Mutating a minibinder against a DUF2712 protein

A phenylalanine on a loop, with a leucine and a lysine nearby, marked the site on the target, a DUF2712 domain-containing protein from Lactobacillaceae. All structures and outcomes here were computed, and none was checked by experiment.

Target sequence: MNFKRVAMAVGLSGALLLSSVPVNASNDNHNYSFRIYGLKQNSQSAGRYRQTKNYKNNWKVKLVSSGEGVHTKSIFWLEKAGGKNISESVKKQQGKGASYRRVKSSFPGGRTVMLTAQNNNFNGSEFNVSGYWDEETGRIQ

Starting binder, 78 residues: MTTVEFKGSVELKGETYFRYLATNADGEVFNAVVGRRNDEPDKYWIVNLRPFPDSDAEEVDISRAEALAVIAEAVARL

Predicted starting complex, target first:
Amino acid sequence: MNFKRVAMAVGLSGALLLSSVPVNASNDNHNYSFRIYGLKQNSQSAGRYRQTKNYKNNWKVKLVSSGEGVHTKSIFWLEKAGGKNISESVKKQQGKGASYRRVKSSFPGGRTVMLTAQNNNFNGSEFNVSGYWDEETGRIQ
Amino acid sequence: MTTVEFKGSVELKGETYFRYLATNADGEVFNAVVGRRNDEPDKYWIVNLRPFPDSDAEEVDISRAEALAVIAEAVARL
């Protein structure tokens, strides 16, 4: 496991924890801000605990700002420790409303997950992205 | 039954980067990227193997066949 991306300043802001958490999952907006790298390299947020046991409890992501430009796309998904994908990816267009997705049925929850992102294109470009996500929203689809 | 499929390349500053999709026995697909210096034929290094992102680990000068074997082995463990 490569921990260099976990130490990025972007991930540290996402690790701020409140002293209390609602009893049930709520549909929240947790900010992310990290750099997209070229060559299909990955970037990750700080982890958040996904407590649900229901794989249909959606995670969500919105791409609010992208240094690649207005209406450009980046790819997002969730990983667990060890870099294992626990969801399918979503191509997210900058400015479009949040996308809601299941995780894979073999990884319903009970673990810390990280928002993971990648350049939509195979090129050498780098740019900053920011927006919000939620590891479990309480929407069941 | 890991497979590795070439998906394209990009040339950056005298280096060429090759993207592959590797599929593990469970049918999961991973990006893998290898690099080559254009003046050093048959010397490759692994840039990115999702879900094991590349690190600042040492550059390893290996053949293309060896790089693909490393990718296939890593993906098979997932």
């Amino acid at each position: 496991m490569n921990f260099k991306r976990v130490a990025m300043a972007v991930g540290l802001s996402g690790a701020l924890l409140l002293s209390s958490v609602p009893v049930n999952a709520s549909n929240d907006n947790h900010n992310y801000s990290f750099r997209i790298y070229g060559l299909k390299q990955n970037s990750q947020s700080a982890g958040r605990y996904r407590q649900t046991k229901n794989y249909k409890n959606n995670w969500k992501v919105k791409l609010v700002s992208s240094g690649e430009g207005v209406h450009t796309k980046s790819i997002f998904w969730l990983e667990k420790a060890g870099g294992k994908n626990i969801s399918e990816s979503v191509k997210k267009q900058q400015g479009k409303g949040a996308s809601y997705r299941r995780v894979k049925s073999s990884f319903p929850g009970g673990r810390t997950v990280m928002l993971t992102a990648q350049n939509n294109n195979f090129n050498g470009s780098e740019f900053n992205v920011s927006g919000y996500w939620d590891e479990e929203t309480g929407r069941i689809q | 039954m890991t497979t590795v499929e070439f998906k394209g390349s990009v040339e950056l500053k005298g280096e060429t980067y090759f993207r592959y999709l590797a599929t593990n026995a469970d049918g999961e697909v991973f990006n893998a990227v290898v690099g080559r210096r254009n003046d050093e034929p048959d010397k490759y290094w692994i840039v990115n193997l999702r879900p094991f992102p590349d690190s600042d680990a040492e550059e390893v000068d290996i053949s293309r066949a060896e790089a693909l074997a490393v990718i296939a082995e890593a993906v098979a463990r997932l």

Initially, the binder's strands laid Val10, Arg19 and Val33 against target Phe122, and Tyr17, Val33 and Val47 against target Leu39. Each candidate mutated the current lead, meaning the best binder so far.

Mutating valine 33 to tyrosine probably loosened binding, by prediction. The valine, on the third strand, had nestled against target Leu39 and Phe122. The variant could not be placed reliably, perhaps because the ring lacked room.

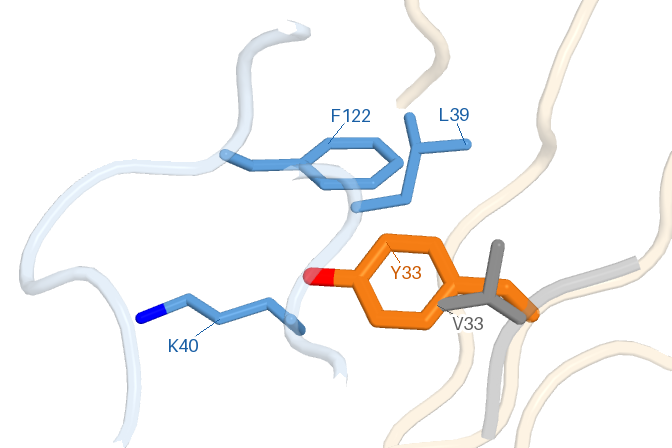
Valine 33 to tyrosine, with the old side chain gray, the new one orange, and target Leu39, Lys40 and Phe122 blue. These views use one predicted model apiece and draw its polar contacts as dashes; the discussion ignores those that don't recur across predictions.

Phenylalanine 52 to histidine was predicted to be strongly affinity-enhancing and became the current lead. This loop position had lacked a steady contact, but now its backbone hydrogen-bonded to target Asn85. The binder shifted: Pro53 met target Trp77 and Asn85, and Asp54 bonded to the backbone of target Ser89, although Asn31 lost its bond to target Gln118. The more polar histidine may have helped the whole loop settle.

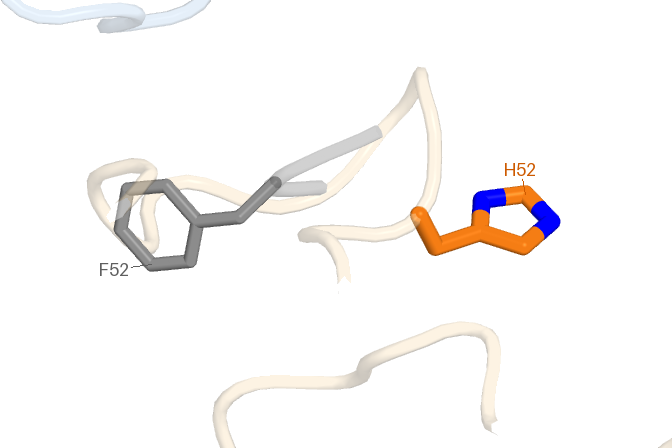
Phenylalanine 52 to histidine, with the old binder overlaid on the new pose.

The candidate combining arginine 19 to tyrosine with glutamate 59 to aspartate was the stronger predicted binder, and both mutations were kept. On the second strand, tyrosine preserved arginine's packing against target Lys40 and Phe122 while removing a positive charge beside that lysine, plausibly relieving repulsion. Loop residue 59 still only grazed the target. Binder Asn31 regained its bond, and Glu58 formed a salt bridge with target Lys84. Neither mutation was tested alone.

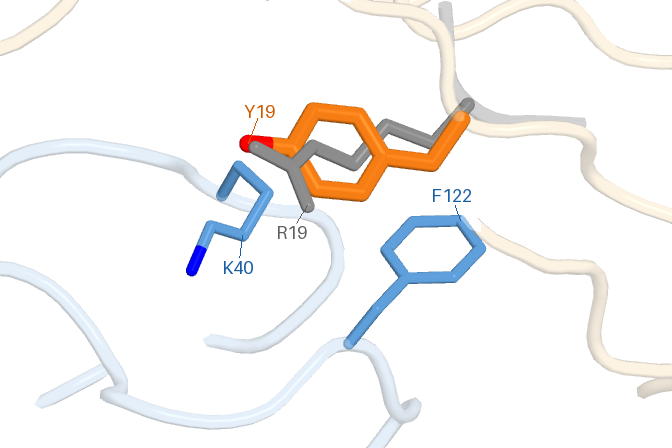
Arginine 19 to tyrosine beside target Lys40 and Phe122.

For valine 33 to phenylalanine, predicted affinity fell sharply. Valine had rested on target Phe122, and again an aromatic replacement gave no dependable complex, suggesting crowding.

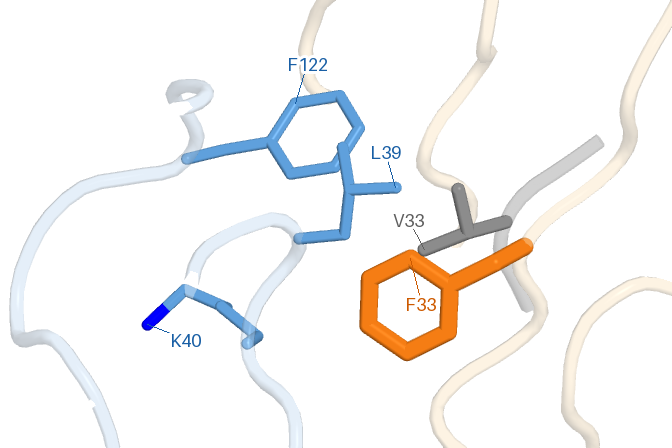
Valine 33 to phenylalanine near target Leu39, Lys40 and Phe122.

Modelled with tyrosine 19 to valine and serine 55 to asparagine, the binder seemed much weaker. Tyr19 had covered target Lys40 and Phe122, and the loop backbone at Ser55 had bonded to target Asn85. No trustworthy arrangement emerged. Valine may have been too short, though either mutation could have contributed.

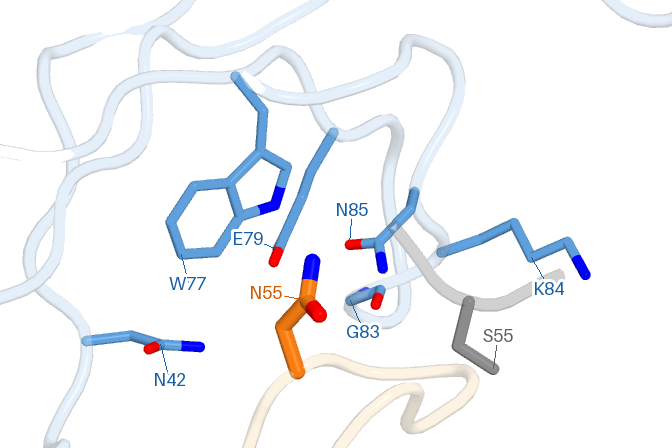
Serine 55 to asparagine, on the earlier pose, near target Trp77, Lys84 and Asn85.

Serine 55 to histidine probably left the binder holding less tightly, according to the prediction. Its backbone bond moved from target Asn85 to Lys104, and binder Asn31, Pro53 and Asp56 lost hydrogen bonds. A side chain can evidently matter even where the backbone makes the contact.

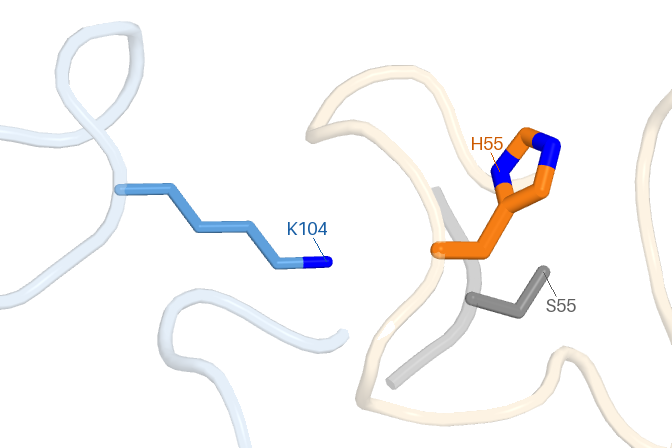
Serine 55 to histidine beside target Lys104.

Tyrosine 17 to histidine with histidine 52 to tyrosine was computed to be strongly affinity-reducing. Tyr17, on the second strand, had leaned on target Leu39, and His52 had bonded to target Asn85. With both regions altered and no reliable placement, the cause remained unresolved.

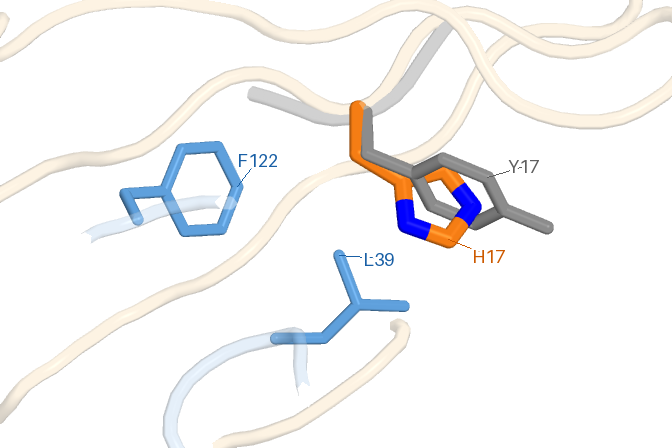
Tyrosine 17 to histidine, on the earlier pose, near target Leu39 and Phe122.

Built from the current lead, the valine 33 to methionine candidate was by far the weaker predicted binder. Methionine reached target Lys40 as well as Phe122, but binder Asn31 and Asn48 lost hydrogen bonds to target Gln118 and Lys40, respectively. Its length may have nudged those partners apart.

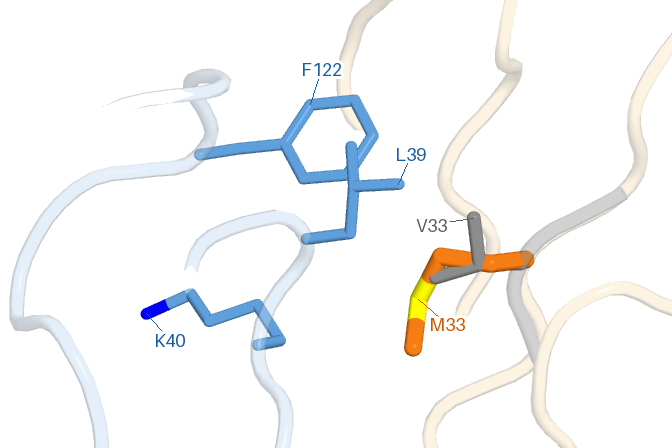
Valine 33 to methionine among target Leu39, Lys40 and Phe122.

With valine 33 to leucine and asparagine 48 to histidine, predicted affinity fell. Leucine added contact with target Leu39, but histidine, on the fourth strand, merely brushed target Leu39 and Lys40, whose backbone the asparagine had hydrogen-bonded. Binder Asn31 also lost its bond. Extra packing apparently could not replace these polar contacts.

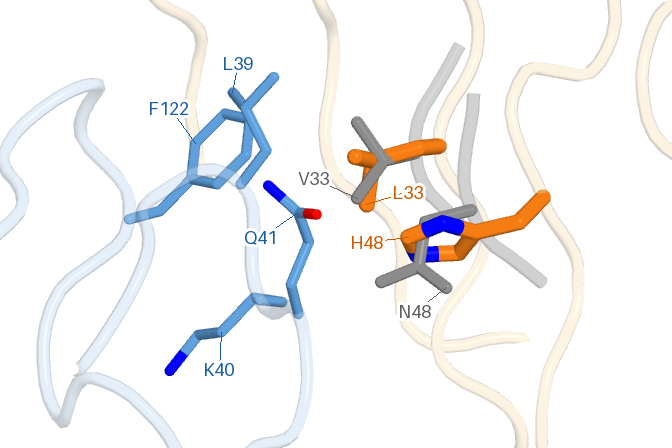
Valine 33 to leucine and asparagine 48 to histidine near target Leu39, Lys40 and Phe122.

The valine 33 to serine candidate seemed weaker when modelled. Serine traded packing on target Phe122 for a hydrogen bond to the backbone of target Leu39, a residue that binder Val47 now touched. Since larger residues had also fared worse, the position appeared to favor a compact hydrophobic side chain.

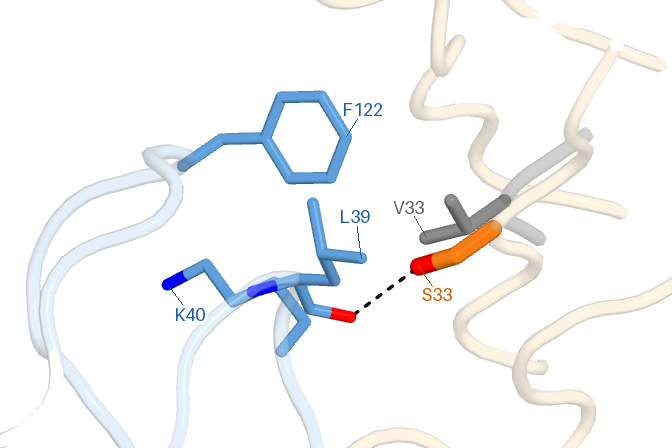
Valine 33 to serine beside target Leu39, Lys40 and Phe122.

Serine 55 to threonine with aspartate 56 to proline was expected to leave binding far looser. Both loop residues disengaged as the binder shifted, giving up backbone bonds to target Asn85 and Lys84 and a salt bridge to target Lys104. Binder Pro53 and Glu58 lost polar contacts too. Proline lacks both aspartate's charge and a backbone amide hydrogen, which may have mattered, although threonine could have shared the blame.

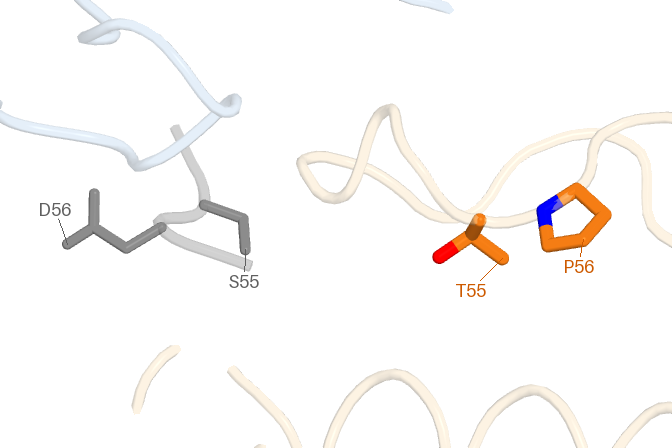
Serine 55 to threonine and aspartate 56 to proline, with the old binder overlaid on the new pose.

Serine 55 to asparagine, now alone, was classed by prediction as affinity-reducing. Its backbone bond to target Asn85 survived, but binder Glu58 lost its salt bridge to target Lys84. Small serine perhaps suited the loop's shape best. The milder loss suggested that valine 19 had added to the earlier pair's cost.

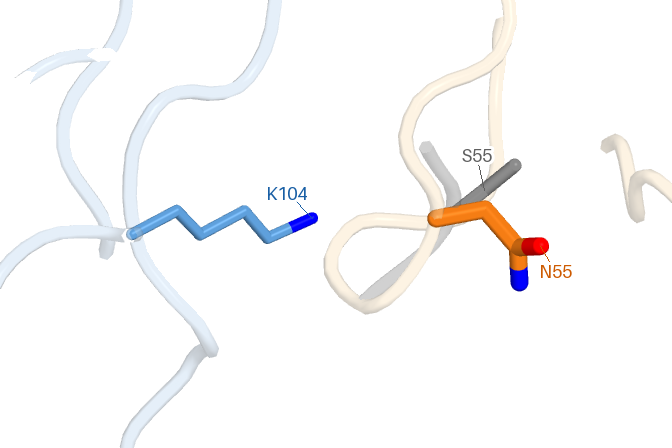
Serine 55 to asparagine beside target Lys104.

The candidate carrying phenylalanine 18 to glutamine and glutamate 58 to proline was a weaker predicted binder than the current lead. Strand residue 18 hardly reached target Phe122 either way. Proline gave up the salt bridge to target Lys84, the binder moved, and its Pro53, Ser55 and Asp56 lost backbone bonds, consistent with a distorted loop.

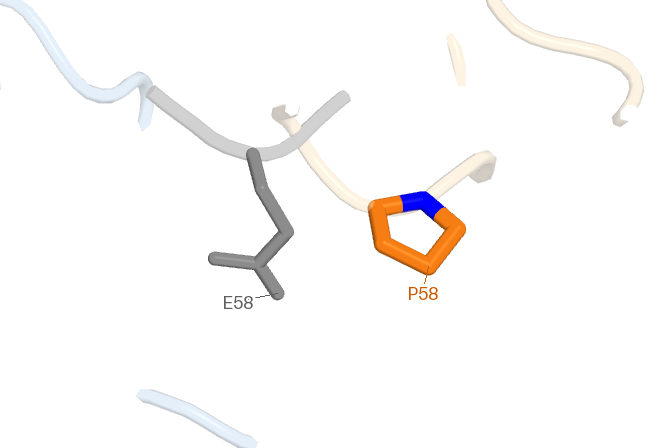
Glutamate 58 to proline, with the old binder overlaid on the new pose.

For tyrosine 17 to glutamine with asparagine 48 to glutamine, computed affinity dropped steeply. Both original residues had engaged target Leu39, and the variant found no convincing position. Losing the ring, lengthening the hydrogen-bonding amide, or both could have been responsible.

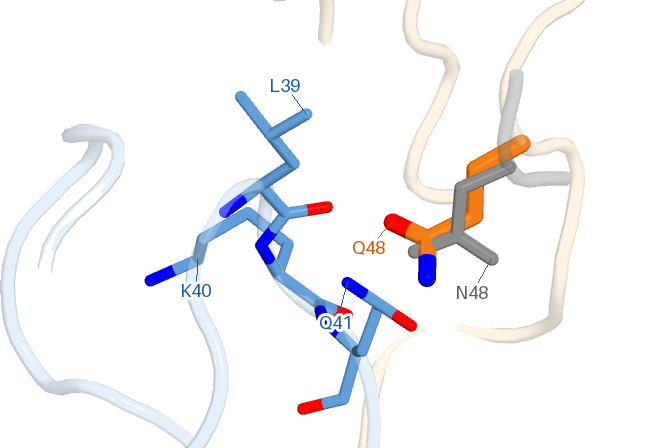
Asparagine 48 to glutamine, on the earlier pose, near target Leu39, Lys40 and Gln41.

Modelled with leucine 12 to valine and valine 60 to alanine, the binder seemed stronger and became the current lead. Residue 12, on the first strand, drew back from target Gly124, while loop residue 60 had no steady contact before or after. Binder Val10 gained packing on target Asn123, and Arg50 bonded to the backbone of target Gly83. Trimming one or both side chains may have let other residues approach.

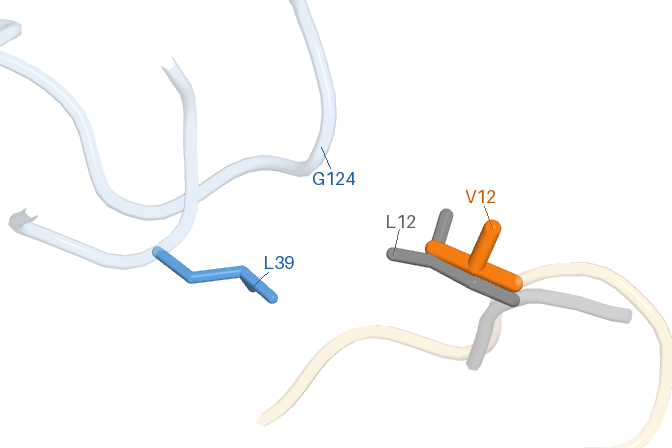
Leucine 12 to valine near target Leu39 and Gly124.

Tyrosine 17 to phenylalanine with alanine 57 to serine probably loosened binding greatly, by prediction. The ring still met target Leu39, and residue 57 still skimmed target Lys84. However, binder Ser55 and Asp56 lost backbone bonds to target Asn85 and Lys84, and new loop contacts with target Gly83, Lys104 and Phe107 apparently did not compensate.

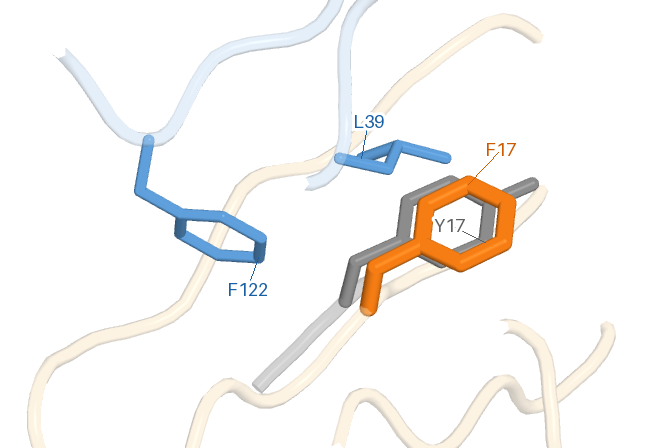
Tyrosine 17 to phenylalanine beside target Leu39 and Phe122.

Valine 10 to leucine with tyrosine 19 to phenylalanine was predicted to be strongly affinity-reducing. Residue 10 still lay against target Phe122 and Asn123, and residue 19 against target Lys40 and Phe122. The pair added bulk and removed a hydroxyl, but the contacts did not explain the loss.

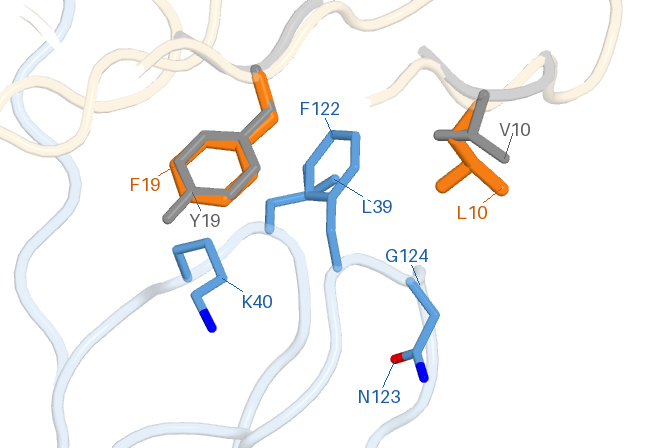
Valine 10 to leucine and tyrosine 19 to phenylalanine near target Lys40, Phe122 and Asn123.

Made from the current lead, the glutamate 58 to aspartate candidate was a much weaker predicted binder. The shorter acid still touched target Lys84, but binder Val33 lost contact with target Lys40, and Arg50 its bond to target Gly83. With charge unchanged, side-chain reach or loop shape presumably mattered.

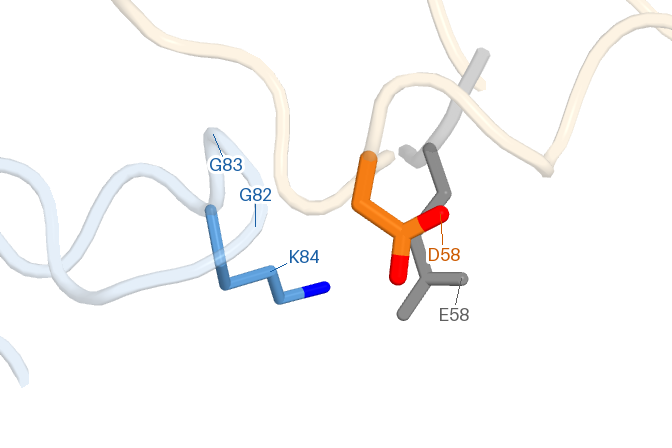
Glutamate 58 to aspartate beside target Gly82, Gly83 and Lys84.

With histidine 52 to asparagine and aspartate 56 to tyrosine, predicted affinity fell a long way, and the complex could not be placed with confidence. His52 had bonded to target Asn85, and Asp56 to target Lys84 and Lys104. Uncharged tyrosine could not keep the salt bridge to the latter, one possible cause.

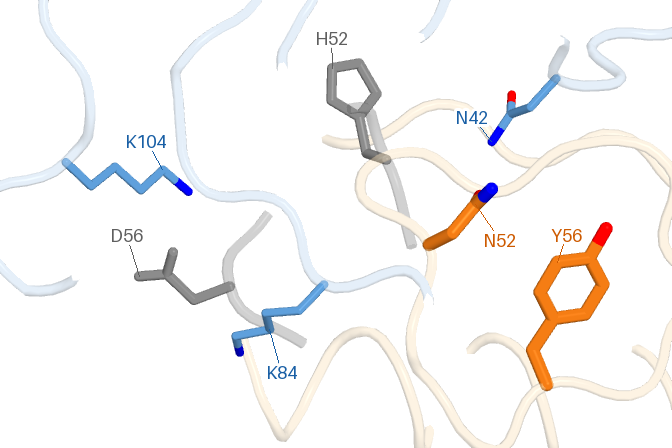
Histidine 52 to asparagine and aspartate 56 to tyrosine, on the earlier pose, near target Asn42, Lys84 and Lys104.

The best design carried phenylalanine 52 to histidine, arginine 19 to tyrosine, glutamate 59 to aspartate, leucine 12 to valine and valine 60 to alanine. Its interface was modelled with confidence, and its predicted binding was far better than the starting binder's.

Final sequence: MTTVEFKGSVEVKGETYFYYLATNADGEVFNAVVGRRNDEPDKYWIVNLRPHPDSDAEDADISRAEALAVIAEAVARL

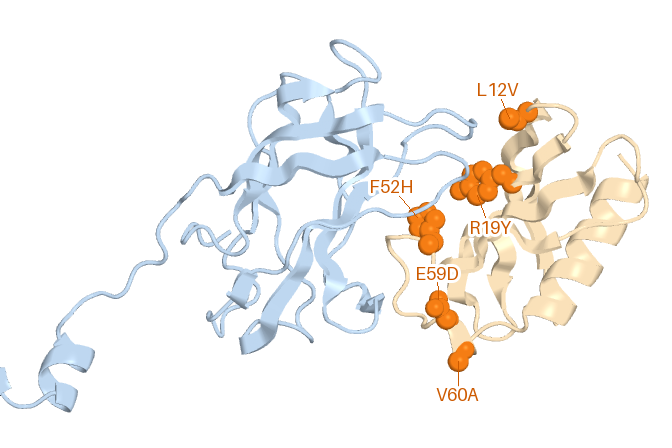
The final complex, with the target pale blue, the binder pale orange and the mutated side chains as orange spheres.

Overall, the predictions favored a close fit around target Leu39, Lys40 and Phe122, supplied by compact valines at binder positions 10 and 33 and tyrosines at 17 and 19. The short amides of binder Asn31 and Asn48 added hydrogen bonds to target Gln118 and the backbone of target Leu39 and Lys40, while binder Arg50 reached target Gly83.

They also favored a binder loop whose backbone bonded to target Lys84 and Asn85, with histidine at 52, proline at 53 against target Trp77, and a small serine at 55. Its acids Asp54, Asp56 and Glu58 faced target Ser89, Lys104 and Lys84, respectively. Single mutations argued against larger or polar residues at binder position 33, bulkier ones at 55 and a shorter acid at 58. Paired mutations argued, less decisively, against positive charge at 19, replacing either tyrosine or Asn48, and new prolines in the loop.